Biochemist: This site on a DinB superfamily protein mixes aromatic side chains with charged ones, across both helices and loops. A binder has to cover the rings without stranding a charge or crowding the surface. We begin with a helical minibinder of 83 residues.

The target reads: MNTDTLVASLKDMLLKPNAHVTFADAVKKLPEELRGVVPPDMPYSIWQLVEHIRLTQYDILDFSRNPDYKEMEWPKDYWPKETAPENDAAWKHSVEQVNKDLHTFISLLEKSKDLFAPFPHGDGQHLFREAVLLLDHTSYHTGEIVAVRRMYSAKRCCCSITPAITLVRS

The starting binder reads: MTAAERLRALSPEEQEAVKARLREQLREAKAMFPPGLSPEEFYREFREGRLLGEMSAGTRAYQRFKDELFALPPEEALELISQ

In silico complex, binder last:
Amino acid sequence: MNTDTLVASLKDMLLKPNAHVTFADAVKKLPEELRGVVPPDMPYSIWQLVEHIRLTQYDILDFSRNPDYKEMEWPKDYWPKETAPENDAAWKHSVEQVNKDLHTFISLLEKSKDLFAPFPHGDGQHLFREAVLLLDHTSYHTGEIVAVRRMYSAKRCCCSITPAITLVRS
Amino acid sequence: MTAAERLRALSPEEQEAVKARLREQLREAKAMFPPGLSPEEFYREFREGRLLGEMSAGTRAYQRFKDELFALPPEEALELISQ
């Protein structure tokens, strides 16, 4: 299998809704009031998930292209401090940055002559591994965004936010 | 070389620096994601891969944190978790 075929497959998986909705679709037209809601018995809001995706994707990108890469510290560098965006501009910036950094990463894939050449600054990691990791991590948390969004998608009173599940009687 | 062997090879000062870092990482993780678990339950679920794996970020940093914590004797790890 040549490199062009591998890159095409990775791009398909990263950009298209093959098995599930994309990150972009999961956040598209999300009601502003839902951005900072932490559902009962769940550990984070959609904003926290968006920022976690952005920060982790950036870490993967930086590791993949920066010979002077400095390892970030878990958990503080991978999660935001706040449960909601400061304002609408912060939300839009983060969502757009996820897309921009994804396309920057895809450019690394397209320019690579050998996806399996270990990074000199790594511990055996290579670009193919990082692409699969990025896909795996973003897909996992996109599923959580969808779950939270669906909890609040129907039968809401205009005066309050309640999970759709809590509106179902036994 | 195992994570426990690497830890023991460090100087006493370096070992204390690892514990101090772990303590701060645990404090930050608990503040972000209050566990609702006793320290013993948290230790068990985390060791078994049923807790922080769902909220995990960055593969290398997360794995290093986990490896370092479980390189400690269980009683020392539990002490850090309890703080």
């Amino acid at each position: 299998m040549n490199t062009d075929t591998l890159v095409a497959s990775l791009k398909d998986m990263l950009l298209k809704p093959n098995a599930h909705v994309t990150f972009a679709d999961a956040v598209k037209k999300l009601p502003e009031e839902l951005r900072g809601v932490v559902p009962p018995d769940m550990p984070y809001s959609i904003w926290q998930l968006v920022e976690h995706i952005r920060l982790t994707q950036y870490d993967i990108l930086d590791f993949s292209r920066n010979p002077d890469y400095k390892e970030m510290e878990w958990p503080k560098d991978y999660w935001p401090k706040e449960t909601a965006p400061e304002n609408d501009a912060a939300w839009k910036h983060s969502v757009e940055q996820v897309n921009k950094d994804l396309h920057t990463f895809i450019s690394l894939l397209e320019k690579s002559k050998d996806l399996f050449a270990p990074f000199p600054h790594g511990d055996g990691q290579h670009l193919f591994r990082e692409a699969v990791l990025l896909l795996d991590h973003t897909s996992y948390h996109t599923g959580e965004i969808v779950a939270v969004r669906r909890m609040y998608s129907a039968k809401r009173c205009c005066c309050s936010i309640t999970p759709a599940i809590t509106l179902v009687r036994s | 070389m195992t994570a426990a062997e690497r830890l023991r090879a460090l100087s006493p000062e370096e070992q204390e620096a690892v514990k101090a870092r772990l303590r701060e990482q645990l404090r930050e993780a608990k503040a972000m994601f209050p566990p609702g678990l006793s320290p013993e339950e948290f230790y068990r679920e985390f060791r078994e891969g049923r807790l922080l794996g769902e909220m995990s970020a960055g593969t290398r940093a997360y794995q290093r944190f986990k490896d370092e914590l479980f390189a400690l004797p269980p009683e020392e790890a539990l002490e850090l978790i309890s703080q």

Structural biologist: Every structure and outcome here is predicted by a model, not measured. At the start, binder A29, Y62 and F65 lie against the target's W74, while binder R60 and R64 form salt bridges. Each step is compared with the parent, the best design so far.

Biochemist: What does E54->S do, in a binder loop?

Structural biologist: It scores level with the parent, which stays. Glutamate only grazes the target's Y44, and serine only grazes Y44 and W74, so little is exchanged.

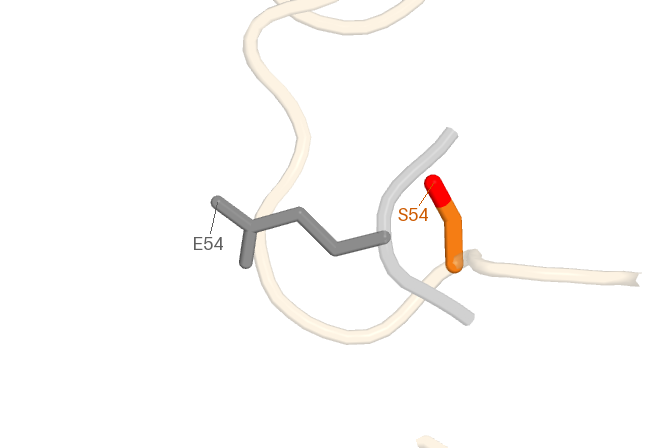
E54->S with the old binder laid onto the new pose, the old side chain gray and the new orange; target residues, blue in close-ups, are too distant to appear. Throughout, dashed lines are the polar contacts of just the one model drawn; a bond that most other predictions lack is treated as absent in the text.

Biochemist: And E28->L/L52->R, in helix 2 and a loop?

Structural biologist: The calculation has no real preference. Leucine keeps glutamate's contact with the target's P75 but gives up K76. Binder position 52 has no lasting contact either way.

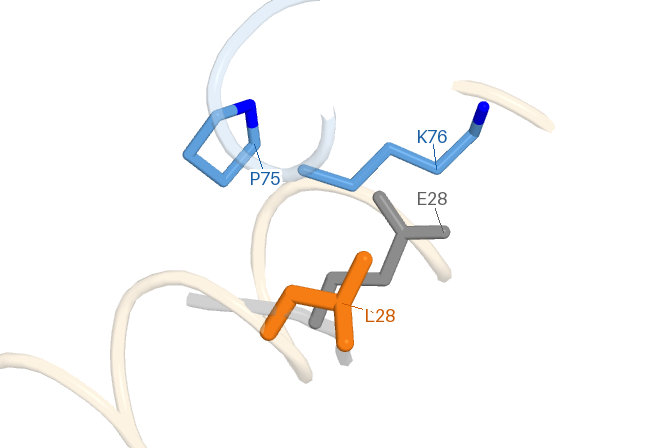
E28->L beside target P75 and K76.

Biochemist: What about R64->S in helix 4?

Structural biologist: It scores about the same. A hydrogen bond replaces the salt bridge to the target's E71, so a positive charge seems dispensable here.

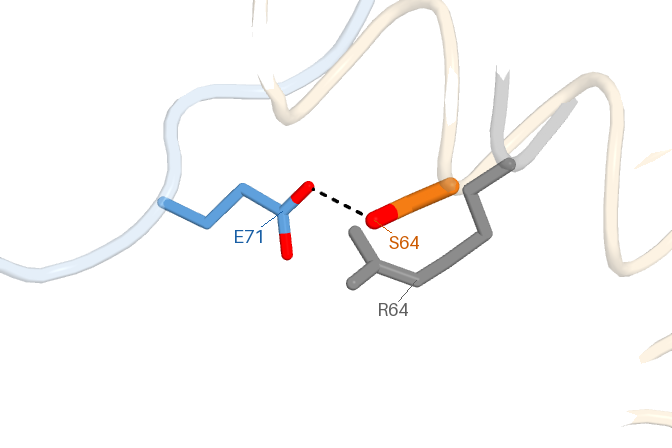
R64->S beside target E71.

Biochemist: How does M32->I fare in helix 2?

Structural biologist: Neither above nor below the parent. Isoleucine still covers the target's P75 and W79, trading K76 for K81. One hydrophobic side chain apparently substitutes for another.

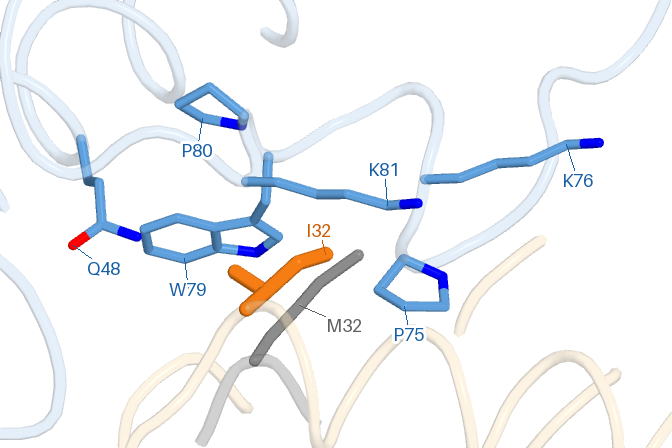
M32->I near target P75, K76, W79 and K81.

Biochemist: Take G58->A/R64->E, in the loop and helix 4.

Structural biologist: The calculation strongly disfavors it and finds no reliable binding arrangement. Glutamate could repel the target's E71, arginine's former partner. Alanine could also crowd a loop where glycine had no steady contact. The pair doesn't separate these possibilities.

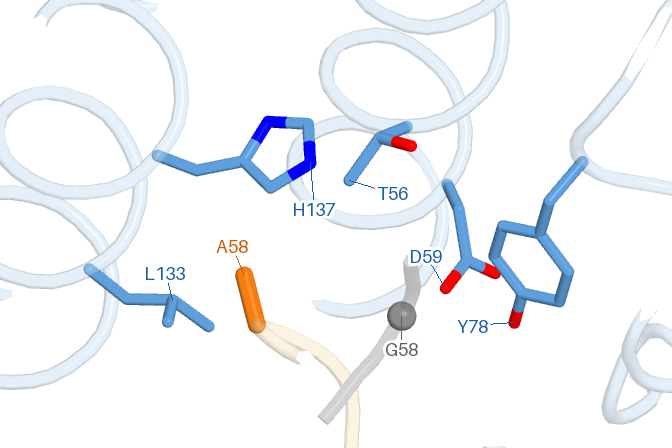
G58->A laid onto the parent's pose, near target T56, D59, Y78, L133 and H137.

Biochemist: And F65->E, also in helix 4?

Structural biologist: It scores far below the parent, with no trustworthy pose. Phenylalanine rests against the target's W74, and a carboxylate is probably a poor replacement beside that largely nonpolar ring.

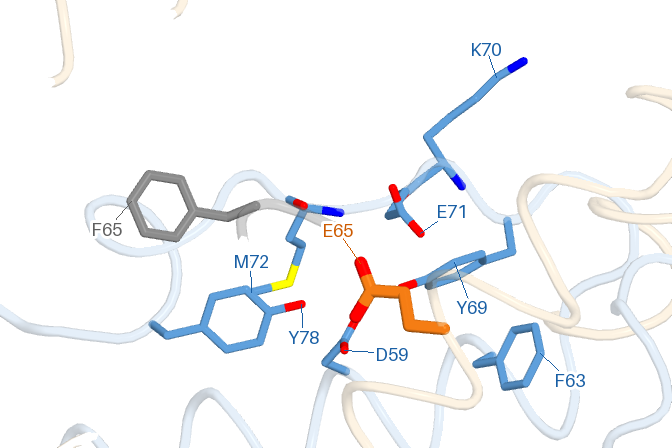
F65->E laid onto the parent's pose, near target F63, Y69, E71 and M72.

Biochemist: What comes of Q25->R/E28->R in helix 2?

Structural biologist: That is disfavored. R25 lies against the target's E73, giving up glutamine's contact with P75 and its hydrogen bond to the W74 backbone. R28 still touches target P75 and K76. The lost bond may matter, but neither mutation is isolated.

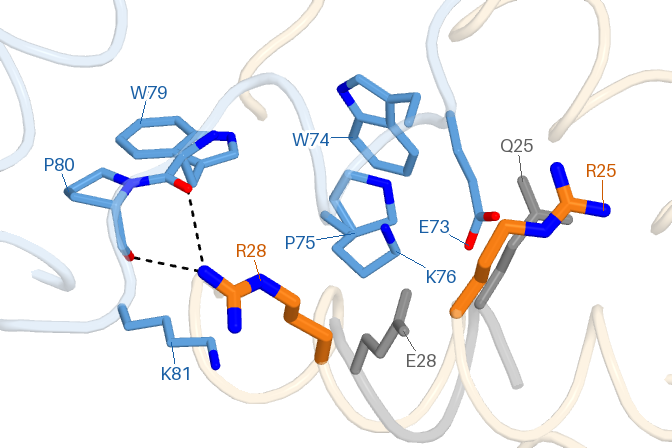
Q25->R/E28->R near target E73, W74, P75 and K76.

Biochemist: How about S56->E/R64->M, in the loop and helix 4?

Structural biologist: It scores below the parent. Where serine only brushed the target, glutamate meets Y44 and H141, and its backbone hydrogen-bonds to H52 and H141. However, its charge sits near the target's E144, and methionine touches target E71 without a salt bridge. Either cost might outweigh the added contacts.

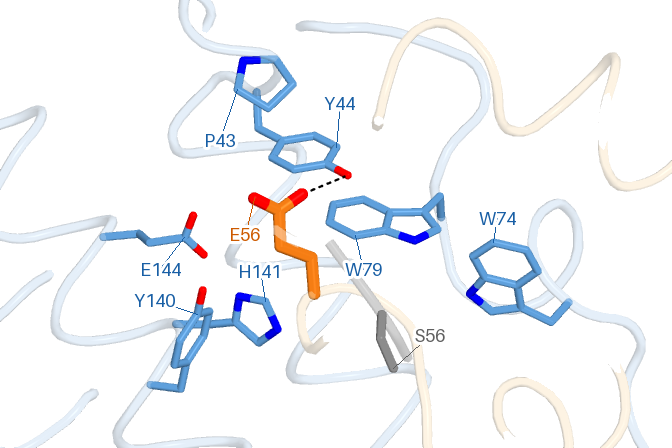
S56->E near target Y44, H141 and E144.

Biochemist: What does A61->G do in helix 4?

Structural biologist: The calculation favors it, and it becomes the parent. Alanine leans on the target's Y78, whereas glycine hydrogen-bonds to it through the backbone. Binder F33 also shifts from target P43 and Y44 to W74. Glycine usually costs helix stability, but removing the methyl may allow a closer approach.

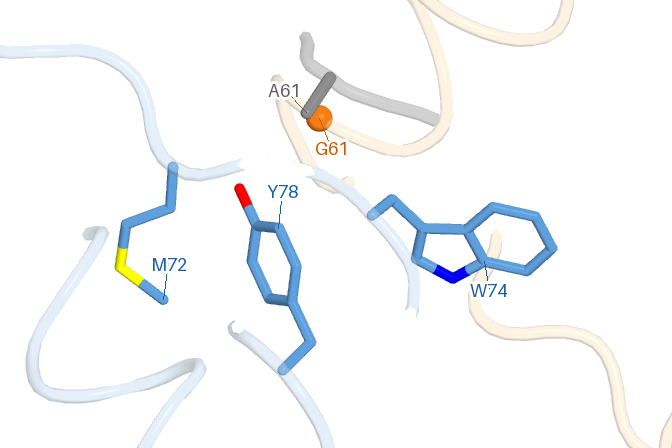
A61->G beside target M72, W74 and Y78.

Biochemist: On that parent, what about M32->F?

Structural biologist: It scores about even and isn't kept. Phenylalanine retains the target's Y44 and W79 and exchanges P75 for P43, again suggesting latitude among hydrophobic residues.

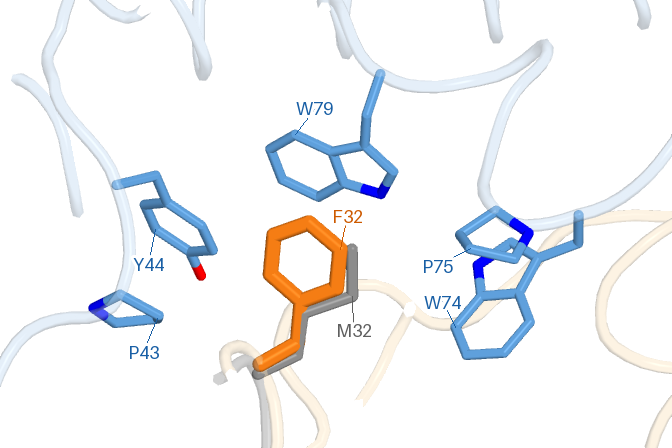
M32->F among target P43, Y44, P75 and W79.

Biochemist: And R44->Q/E54->S, in helix 3 and the loop?

Structural biologist: The calculation is indifferent, so the parent stays. Binder position 44 has no stable contact before or after. Position 54 goes from none to a glancing touch on the target's P43 and Y44.

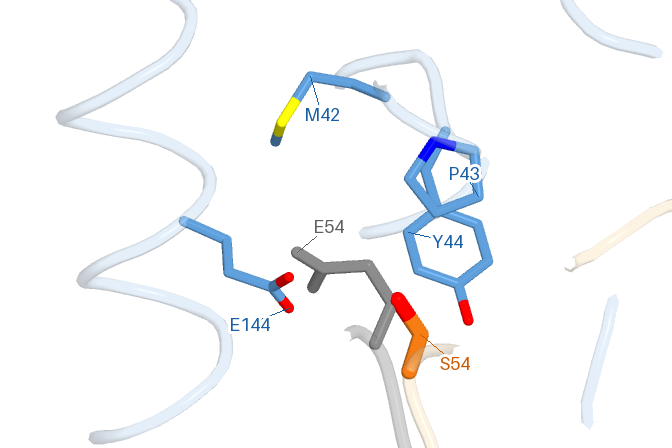
E54->S near target P43, Y44 and E144.

Biochemist: What happens with E28->I/E54->S?

Structural biologist: This scores above the parent and replaces it. Isoleucine keeps contact with the target's P75 while removing a negative charge near E73. Serine now meets target W79 and hydrogen-bonds to H141, and the binder's G58 backbone gains a bond to target R129. Serine brought no gain earlier, so isoleucine or the combination may be responsible, but I28 is never seen without it.

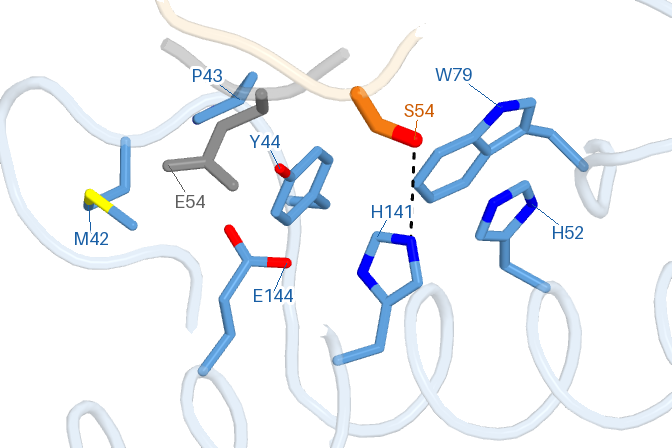
E54->S near target H52, W79, H141 and E144.

Biochemist: From there, what does I28->Y give?

Structural biologist: A design that scores below the parent. Tyrosine reaches the target's W74 as well as P75, but binder Q25 loses target E73 and binder M32 loses P75. The ring may be displacing its neighbors.

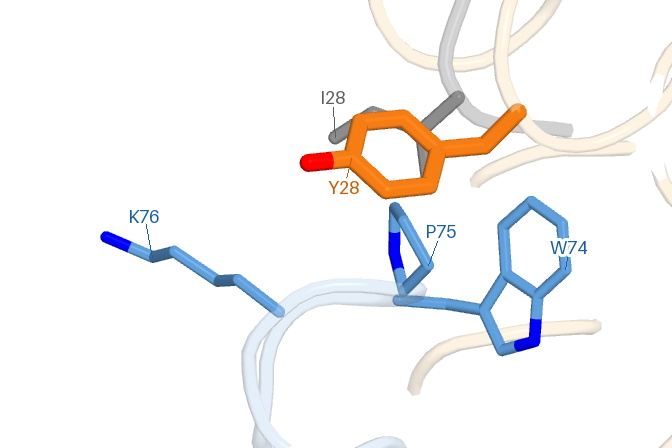
I28->Y beside target W74, P75 and K76.

Biochemist: And I28->V/G58->V?

Structural biologist: It is heavily disfavored. V28 keeps the target's P75 and adds W74. V58 touches target L133, but glycine's backbone bond to R129 disappears, as does binder S54's bond to target H141. Both replacements of G58 accompany large drops, suggesting a tight spot, although each comes with another mutation.

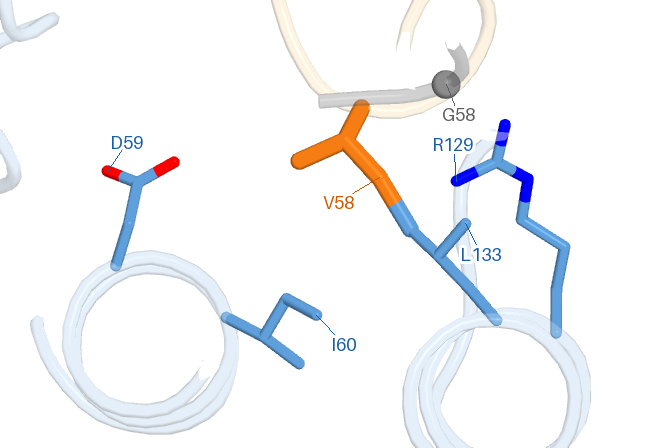
G58->V near target D59, I60, R129 and L133.

Biochemist: What about F46->R in helix 3?

Structural biologist: It scores far below the parent. Phenylalanine sits against the target's W74, arginine finds no lasting partner, and the pose shifts. Binder S54 and S56 lose their hydrogen bonds to target H141 and H52, so the ring probably helps position that loop.

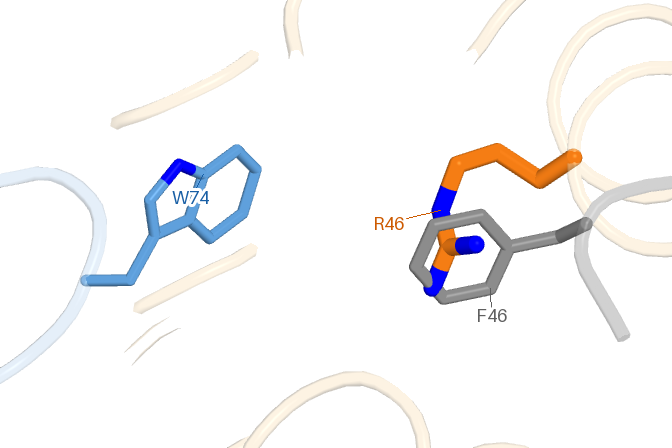
F46->R beside target W74.

Biochemist: How does R21->I fare in helix 2?

Structural biologist: The calculation disfavors it by a wide margin. Arginine lies along the target's E73, while isoleucine makes no steady contact. Binder Q25 and R64 also lose packing against target E73 and E71, respectively. A long, positive side chain plausibly suits this acidic edge.

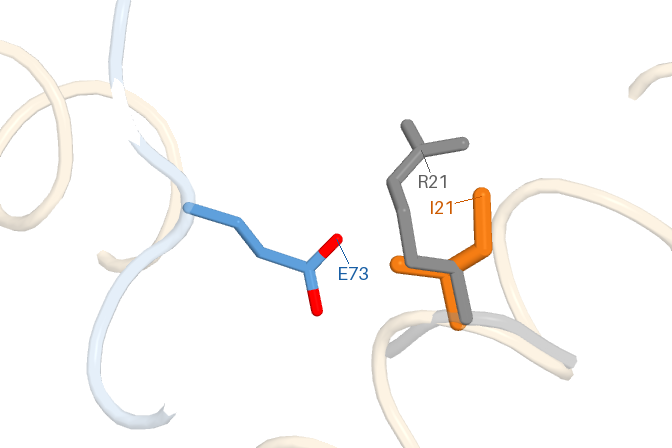
R21->I beside target E73.

Biochemist: And S56->F/Y62->F, in the loop and helix 4?

Structural biologist: That scores far below the parent. F56 contacts the target's Y140 and H141 but forfeits serine's hydrogen bond to H52. F62 stays against target W74, as tyrosine did. Bulk at 56 is the likelier cause, though the missing hydroxyl at 62 could contribute.

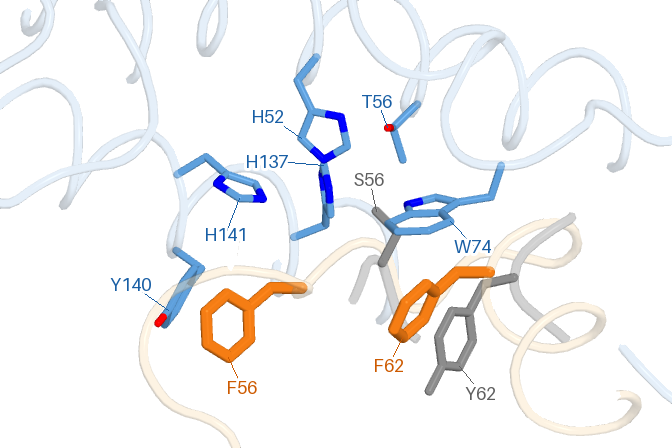
S56->F/Y62->F near target H52, W74, Y140 and H141.

Biochemist: Which design comes out best overall?

Structural biologist: The one carrying E28->I/E54->S/A61->G. It scores far above the start, and its interface is predicted with confidence.

Its sequence is: MTAAERLRALSPEEQEAVKARLREQLRIAKAMFPPGLSPEEFYREFREGRLLGSMSAGTRGYQRFKDELFALPPEEALELISQ

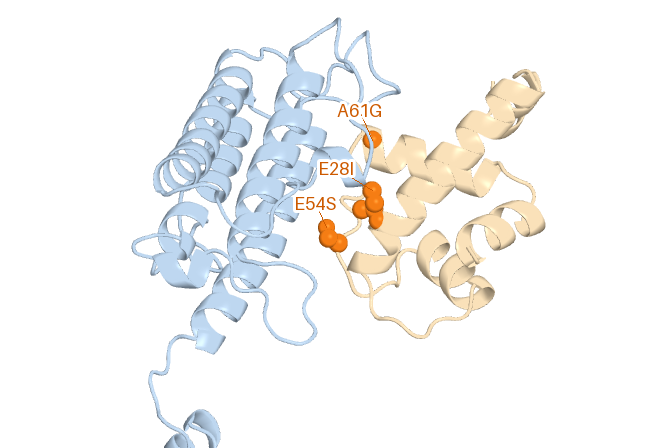
The final complex, with the target pale blue, the binder pale orange and the side chains that differ from the start as orange spheres.

Biochemist: So what does this target want from a binder?

Structural biologist: The predictions favor a hydrophobic cradle around the target's W74, built from binder A29, M32, F46, Y62 and F65, with Q25 bonding to the tryptophan's backbone. Beside target P75, isoleucine at 28 fares better than tyrosine, while 32 accepts several hydrophobic shapes. The target's acidic residues are met by arginines: R21 at E73, R60 at E71 and D123, and the more replaceable R64 at E71.

The predictions also favor small binder residues that make hydrogen bonds: S54 to target H141, S56 to H52, and the backbones of G58 and G61 to R129 and Y78. They disfavor charges in place of binder F46 or F65, and isoleucine in place of R21. Less certainly, since the evidence comes from paired mutations, they argue against enlarging positions 56 and 58 or putting an acid at 64.